Engineer: The target is a Nudix hydrolase domain-containing protein from Actinomycetes: MRGDGNGFVSGSDGVRRWGKFGSAGLFLVSRAGTVLMQHRAAWTNAGGTWALPGGARDSHETAREAALREAQEETGIDVDQVRIVSEVVTTRVDGWTYTTVIGHCDDELEVTPNAESEELAWVNVNNLKKLPLLSPFANSLPILIQRGMHEG

The starting minibinder is: SEGERRLRYYDQIAGDPALRESFLAIVREDARRDPRFARSLEAVRARARRRGFTDEDFFEYLFFGYVGSSPRIEREVERLVEAA

Computed backbone of the complex, before any changes:
Amino acid sequence: MRGDGNGFVSGSDGVRRWGKFGSAGLFLVSRAGTVLMQHRAAWTNAGGTWALPGGARDSHETAREAALREAQEETGIDVDQVRIVSEVVTTRVDGWTYTTVIGHCDDELEVTPNAESEELAWVNVNNLKKLPLLSPFANSLPILIQRGMHEG
Amino acid sequence: SEGERRLRYYDQIAGDPALRESFLAIVREDARRDPRFARSLEAVRARARRRGFTDEDFFEYLFFGYVGSSPRIEREVERLVEAA
Repeated sequence: MRGDGNGFVSGSDGVRRWGKFGSAGLFLVSRAGTVLMQHRAAWTNAGGTWALPGGARDSHETAREAALREAQEETGIDVDQVRIVSEVVTTRVDGWTYTTVIGHCDDELEVTPNAESEELAWVNVNNLKKLPLLSPFANSLPILIQRGMHEG
Repeated sequence: SEGERRLRYYDQIAGDPALRESFLAIVREDARRDPRFARSLEAVRARARRRGFTDEDFFEYLFFGYVGSSPRIEREVERLVEAA
């Protein structure tokens, strides 16, 4: 069942979205109010935008399992240092969903850069709108800030 | 629509071994000319293998990402399909 989520789903809007069982990403907020962000490689879909670490969910995974797995694979963070706060379906189109998993950590976790993306960075939440954000993430940002920054 | 046109190109290219090789030759030439692209592509391919992508899964992922990334690349793909 590993990898059974790999694949595009075509929406009625003509847009293809990755993840046969939907996708999940990690909105990870440090004590200082910084968020772990990924600068997407130019050659990928929506290349050059900034987005959360994330990817397709496999059928046996929960959204939080997929988000943590993808974050570890893409950024190298120690997922044992992440405390899951909640999750929100932040995009839904024709049954396809993207679930944003909200997590907290104390200090900014060490990242292990790789050649996959242009850059990995901890970005102060107040500066996120200054980046060229992936549109669905940008649209979701108000609820993610409301739920993730001050709920505790 | 643009999405429907790219899907038609994909169907034609993926279904024809000669067109697949021509498309991959375009990708390989770009990788030869751009080390950052080459490293990123190889890193993504390596992770895809660990995630259980079949060769067809990765080809589809590459096609829609790569073709959608640049008007130049989309035009090269269009020429490839028209020449067939």

Analyst: All structures and binding outcomes here are a model's predictions, not laboratory measurements.

Engineer: What does Y61F do in the binder's fourth helix?

Analyst: It is predicted to be tolerated, with no real change. Phe61 keeps tyrosine's packing against target Trp18 and adds target Trp43, so the hydroxyl seems dispensable. The starting design remains the incumbent.

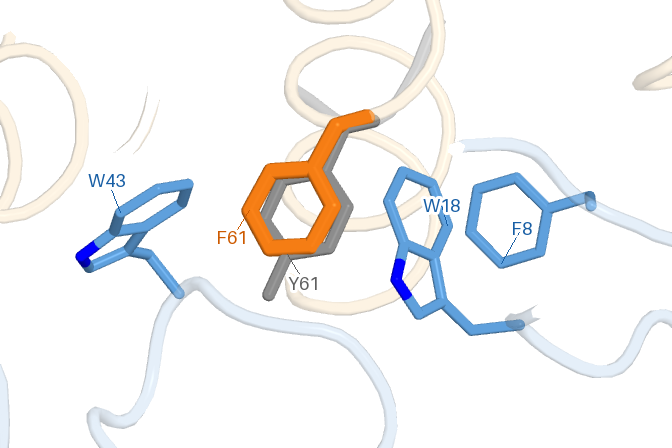
Y61F, with the old side chain gray, the new one orange, and target Phe8, Trp18 and Trp43 blue. Each close-up shows one of several predicted models, with close polar atoms joined by dashes; the text counts only contacts that most of the models share.

Engineer: And R50E, in the third helix?

Analyst: That swap is predicted to be severely damaging and is dropped. The binder can no longer be placed reliably. Its Arg50 makes only a backbone hydrogen bond to target Arg2, which doesn't explain the loss, though glutamate may be repelled by acidic target residues nearby.

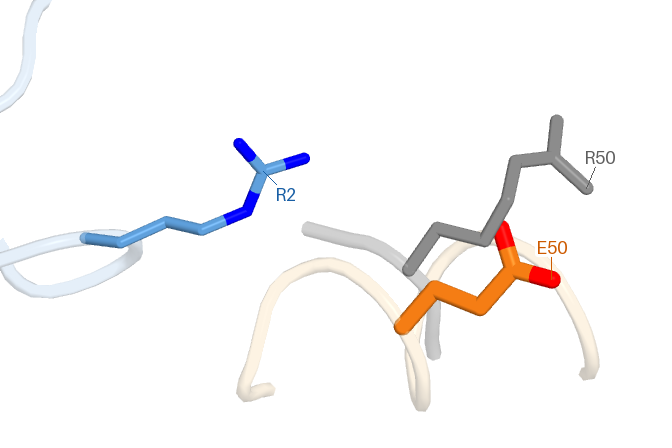
R50E beside target Arg2.

Engineer: How about S40V, on the same helix?

Analyst: This design is predicted to be advantageous and becomes the incumbent. Ser40 hydrogen-bonds to target Trp43 and the backbone of target Glu116, whereas Val40 packs against the tryptophan. Elsewhere, binder Arg50 gains a salt bridge to target Glu73 and binder Arg36 loses one to target Glu118, so the benefit may not be purely local.

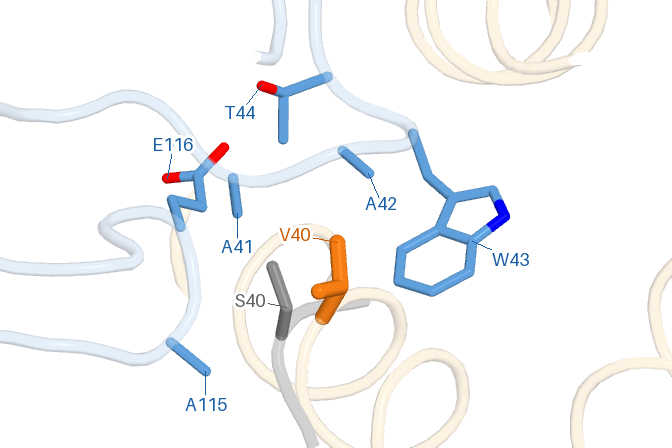
S40V among target Ala41, Ala42, Trp43, Thr44, Ala115 and Glu116.

Engineer: What if that helix takes E42R and R47L together?

Analyst: The pair is predicted to be severely damaging and is discarded. No dependable binding arrangement remains. Binder Glu42 has no steady contact, while Arg47 forms salt bridges with target Glu70, Glu74 and Glu116. Leucine cannot pair with those charges, making it the likelier cause, but the swaps aren't separated.

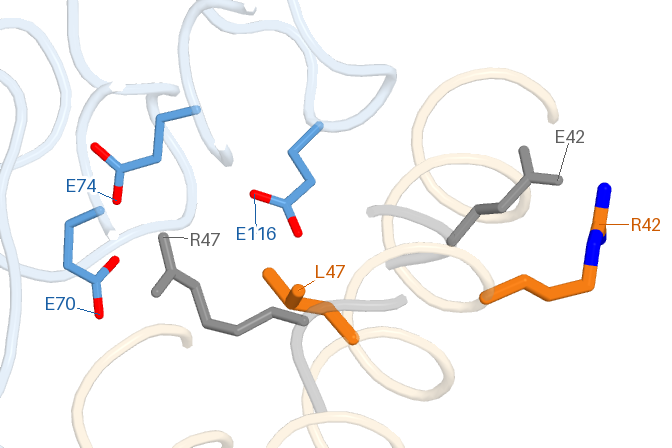
R47L and E42R with target Glu70, Glu74 and Glu116.

Engineer: What comes of G65I, in the fourth helix?

Analyst: It is predicted to be advantageous, and joins Val40 in the incumbent. Gly65 only grazes target Trp43, Thr44 and Asn45, and Ile65 has no steady contact in this design, so local contacts don't explain the gain. Replacing flexible glycine may steady the helix. New salt bridges also link binder Arg39 to target Glu118 and binder Arg50 to target Glu70.

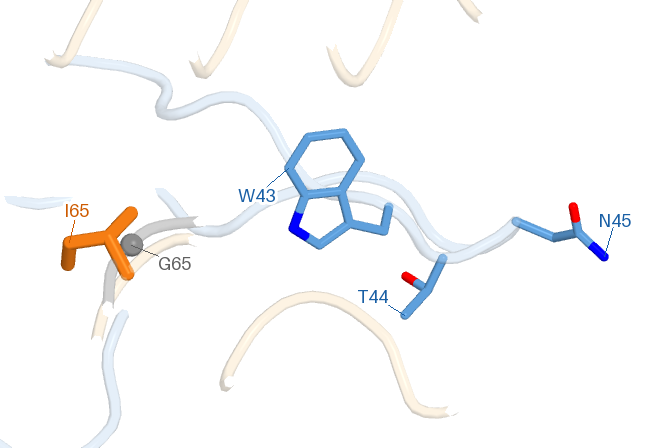
G65I near target Trp43, Thr44 and Asn45.

Engineer: And R51Y, at the end of the third helix?

Analyst: That is predicted to be highly damaging, so Arg51 stays. The arginine hydrogen-bonds to target Asn6 and bridges to target Asp58 and Glu70. With tyrosine the binder's placement becomes uncertain, probably because a neutral ring cannot replace those charge pairs.

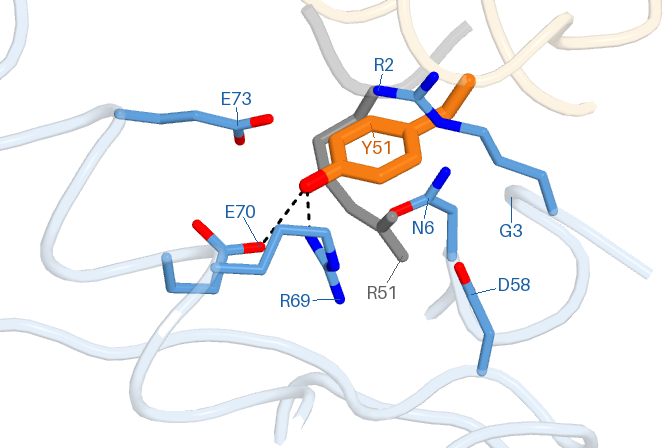
R51Y with target residues including Asn6, Asp58, Arg69 and Glu70.

Engineer: What about V40G in the third helix with D57E in the fourth?

Analyst: Together they are predicted to be advantageous, and both enter the incumbent. Gly40 gives up valine's packing and only brushes target Ala41 and Trp43. Glu57 keeps aspartate's packing against target Asn6 and adds a hydrogen bond, plausibly through its longer reach. Binder Val44 now rests against target Trp43, perhaps compensating for the lost valine. Neither swap can take the credit alone.

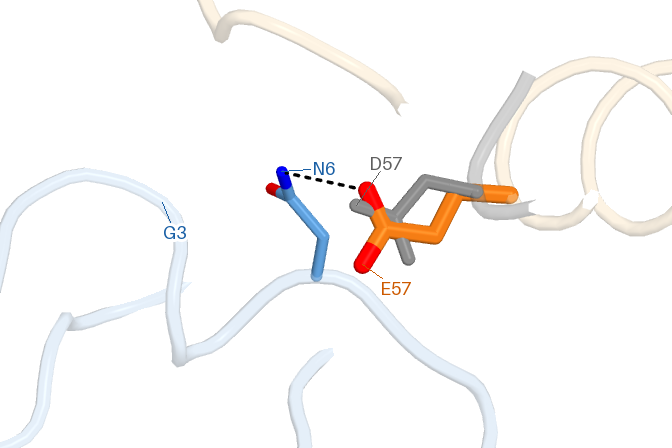
D57E beside target Gly3 and Asn6.

Engineer: How does E56D fare in the fourth helix?

Analyst: It is predicted to be tolerated, leaving the incumbent unchanged. Neither acid makes a lasting target contact, which may be why length matters little here.

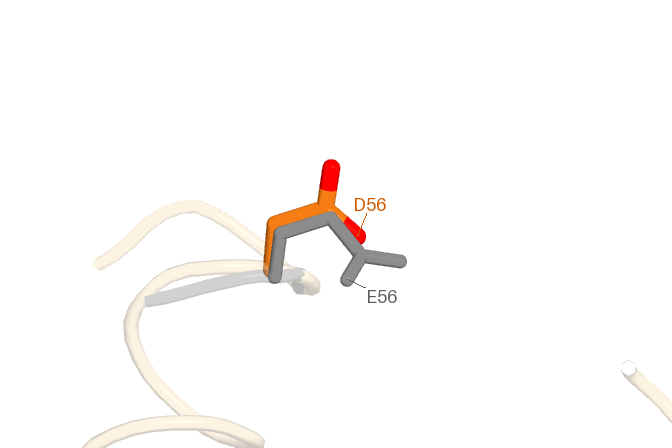
E56D, with no target residue close enough to draw.

Engineer: And Y66L with S69G, further along that helix?

Analyst: This combination is predicted to be damaging and isn't kept. Leu66 packs against target Trp43 as tyrosine does, but Gly69 reduces serine's packing on that ring to a glancing touch. The binder shifts, and its Arg36 replaces Arg39 in bridging to target Glu118. Either swap could be responsible.

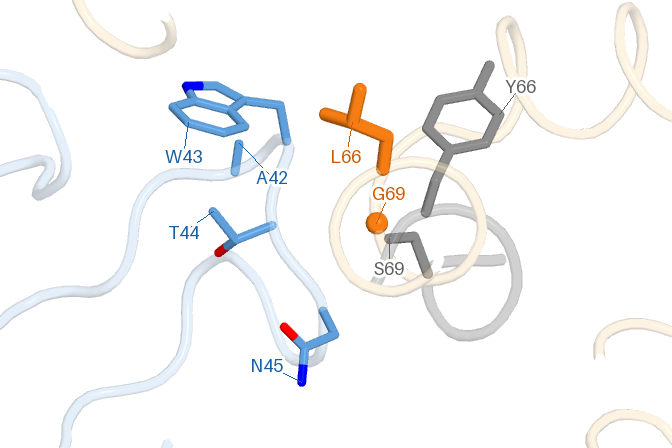
S69G and Y66L with target Ala42, Trp43, Thr44 and Asn45.

Engineer: Suppose S69G comes with G3R, in the first helix?

Analyst: That design is also predicted to be damaging, and the incumbent stands. Where Gly3 hardly reaches target Gly14, Arg3 packs against it and hydrogen-bonds to its backbone. Gly69 again loses the packing against target Trp43, which casts suspicion on S69G without isolating it.

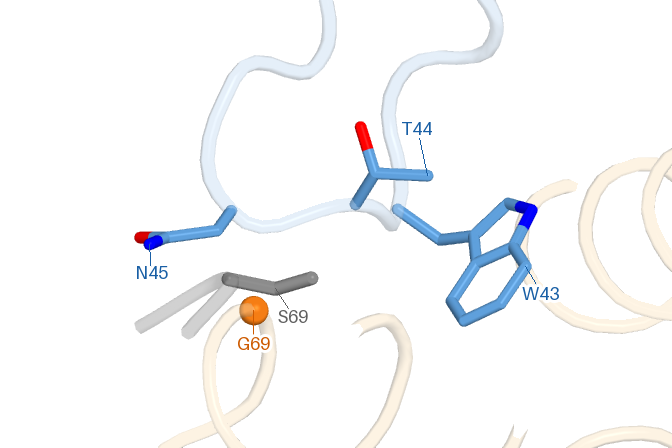
S69G near target Trp43, Thr44 and Asn45.

Engineer: What does R45D do in the third helix?

Analyst: The charge reversal is predicted to be tolerated, with no gain to carry forward. Neither residue steadily contacts the target, so charge seems unimportant at this position.

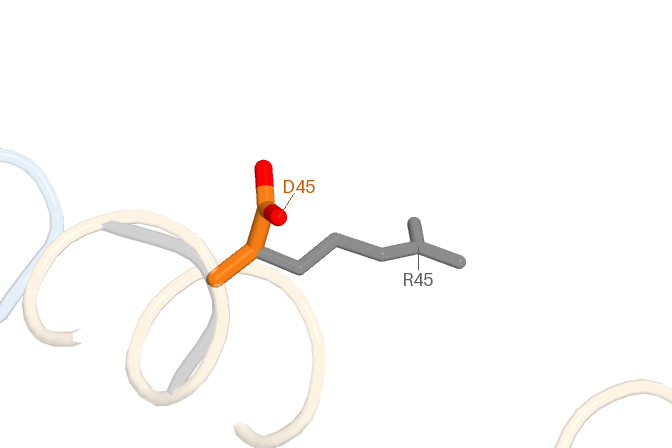
R45D, with no target residue within drawing range.

Engineer: How about A46D in the third helix and S69L in the fourth?

Analyst: They are predicted to be damaging together, and both are dropped. Ala46 packs against target Ala115, a small nonpolar contact that aspartate loses. Leu69 retains serine's contact with target Trp43, although its bulk may fit less well. Binder Arg51 also loses its bridge to target Glu70. The blame can't be assigned to one swap.

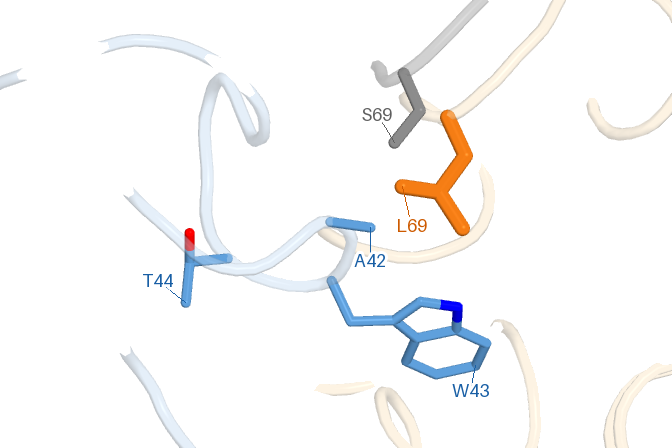
S69L beside target Ala42, Trp43 and Thr44.

Engineer: And A25E, in the second helix?

Analyst: It is predicted to be tolerated, and the incumbent holds. Neither alanine nor glutamate engages the target steadily, so the added charge appears neutral in effect.

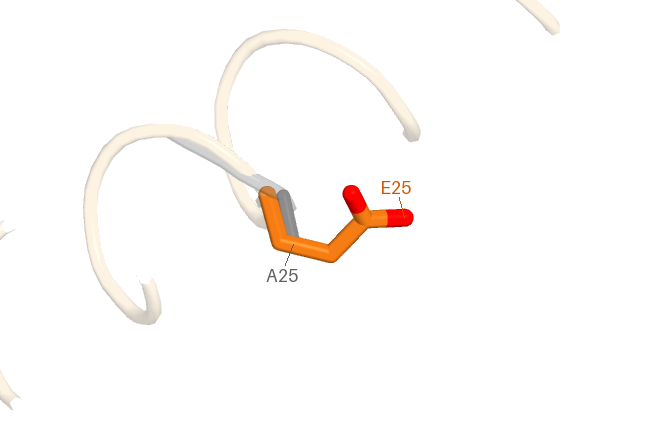
A25E, with no target residue near enough to show.

Engineer: What happens with R47G, in the third helix?

Analyst: The swap is predicted to be severely damaging and is rejected. Arg47 bridges to target Glu74 and Glu116 and hydrogen-bonds to the backbone of target Gly54. With glycine, no convincing complex emerges. Since the design carrying Leu47 fares similarly, the missing charged group is a likelier explanation than flexibility alone.

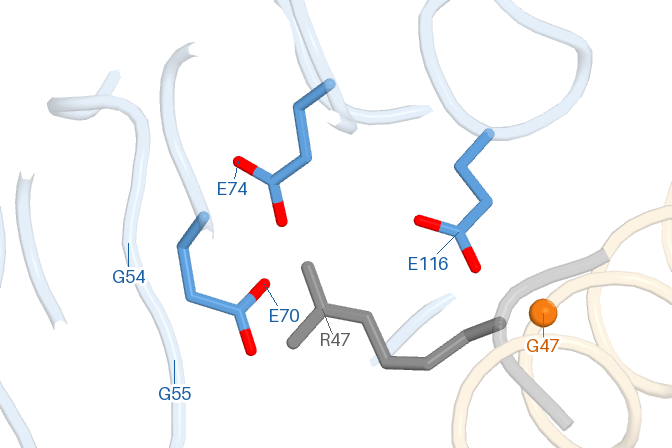
R47G with target Gly54, Gly55, Glu70, Glu74 and Glu116.

Engineer: What about G3R with D11E, both in the first helix?

Analyst: These are predicted to be tolerated, but don't displace the incumbent. Arg3 turns glycine's faint touch into packing against target Gly14 and Val15, while binder position 11 has no steady contact either way. This further suggests that S69G is the liability in the earlier pairing.

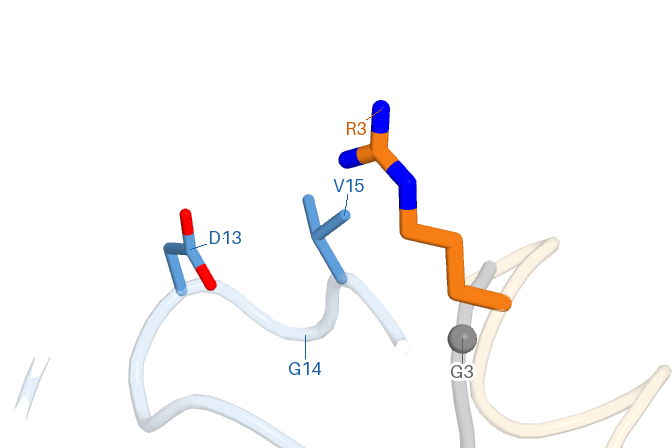
G3R near target Asp13, Gly14 and Val15.

Engineer: And R50Q, in the third helix?

Analyst: It is predicted to be highly damaging, so the arginine remains. In the incumbent, Arg50 forms salt bridges with target Glu70, Glu73, Glu74 and Glu116. Gln50 keeps the backbone hydrogen bond to target Arg2 and the packing against target Glu73, but loses every bridge. Together with R50E, this points to a need for positive charge.

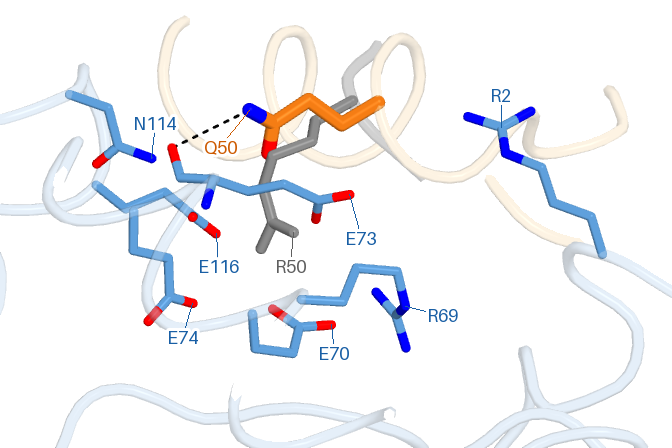
R50Q with target residues including Arg2, Glu70, Glu73, Glu74 and Glu116.

Engineer: How does E60T fare in the fourth helix?

Analyst: Threonine is predicted to be damaging there and isn't adopted. It preserves glutamate's packing against target Phe8 but loses the salt bridge to target Arg16, the probable cost of a short, neutral side chain.

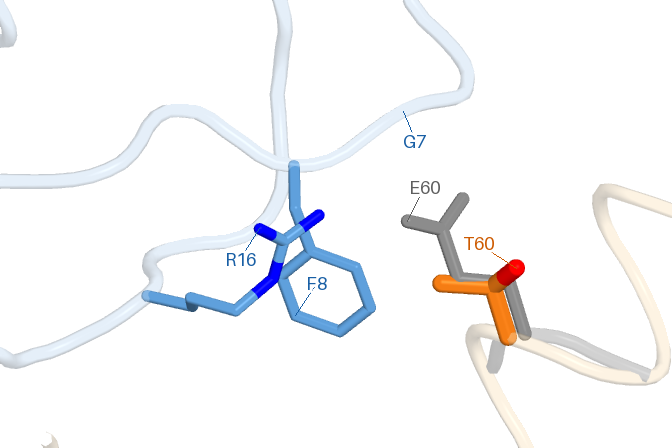
E60T beside target Gly7, Phe8 and Arg16.

Engineer: Which design is best overall?

Analyst: The incumbent carrying S40G, D57E and G65I, which is predicted to bind far better than the start, with a confidently modelled interface: SEGERRLRYYDQIAGDPALRESFLAIVREDARRDPRFARGLEAVRARARRRGFTDEEFFEYLFFIYVGSSPRIEREVERLVEAA

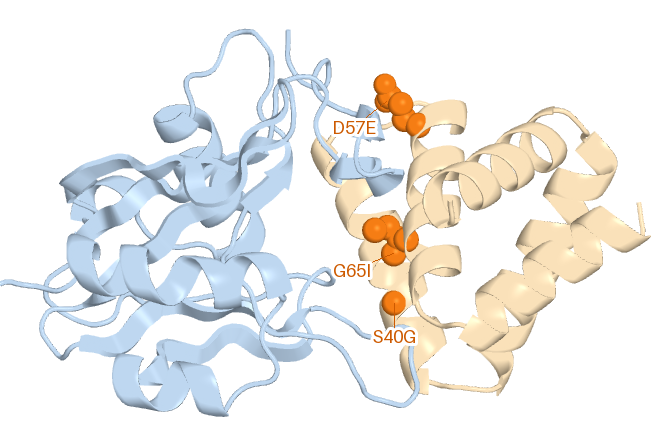
The final complex, with the target pale blue, the binder pale orange and side chains that differ from the start as orange spheres.

Engineer: What does this target want from a binder?

Analyst: The predictions favor arginines at binder positions 47, 50 and 51, facing the acidic patch of target Asp58, Glu70, Glu73, Glu74 and Glu116. They also favor binder Glu60 opposite target Arg16.

Target Trp43 is surrounded by mostly nonpolar binder residues: Phe37, Leu41, Val44, Leu62, Tyr66, Ser69 and, in the final model, Ile65. At binder position 61, either tyrosine or phenylalanine suits target Trp18. Binder Gly40 and Glu57 are supported only as a pair, while positions 25, 45 and 56 appear permissive.

Above all, the predictions argue against removing those three arginines. They also disfavor losing the acid at 60 and, less certainly, replacing Ser69, which is only ever changed alongside another residue.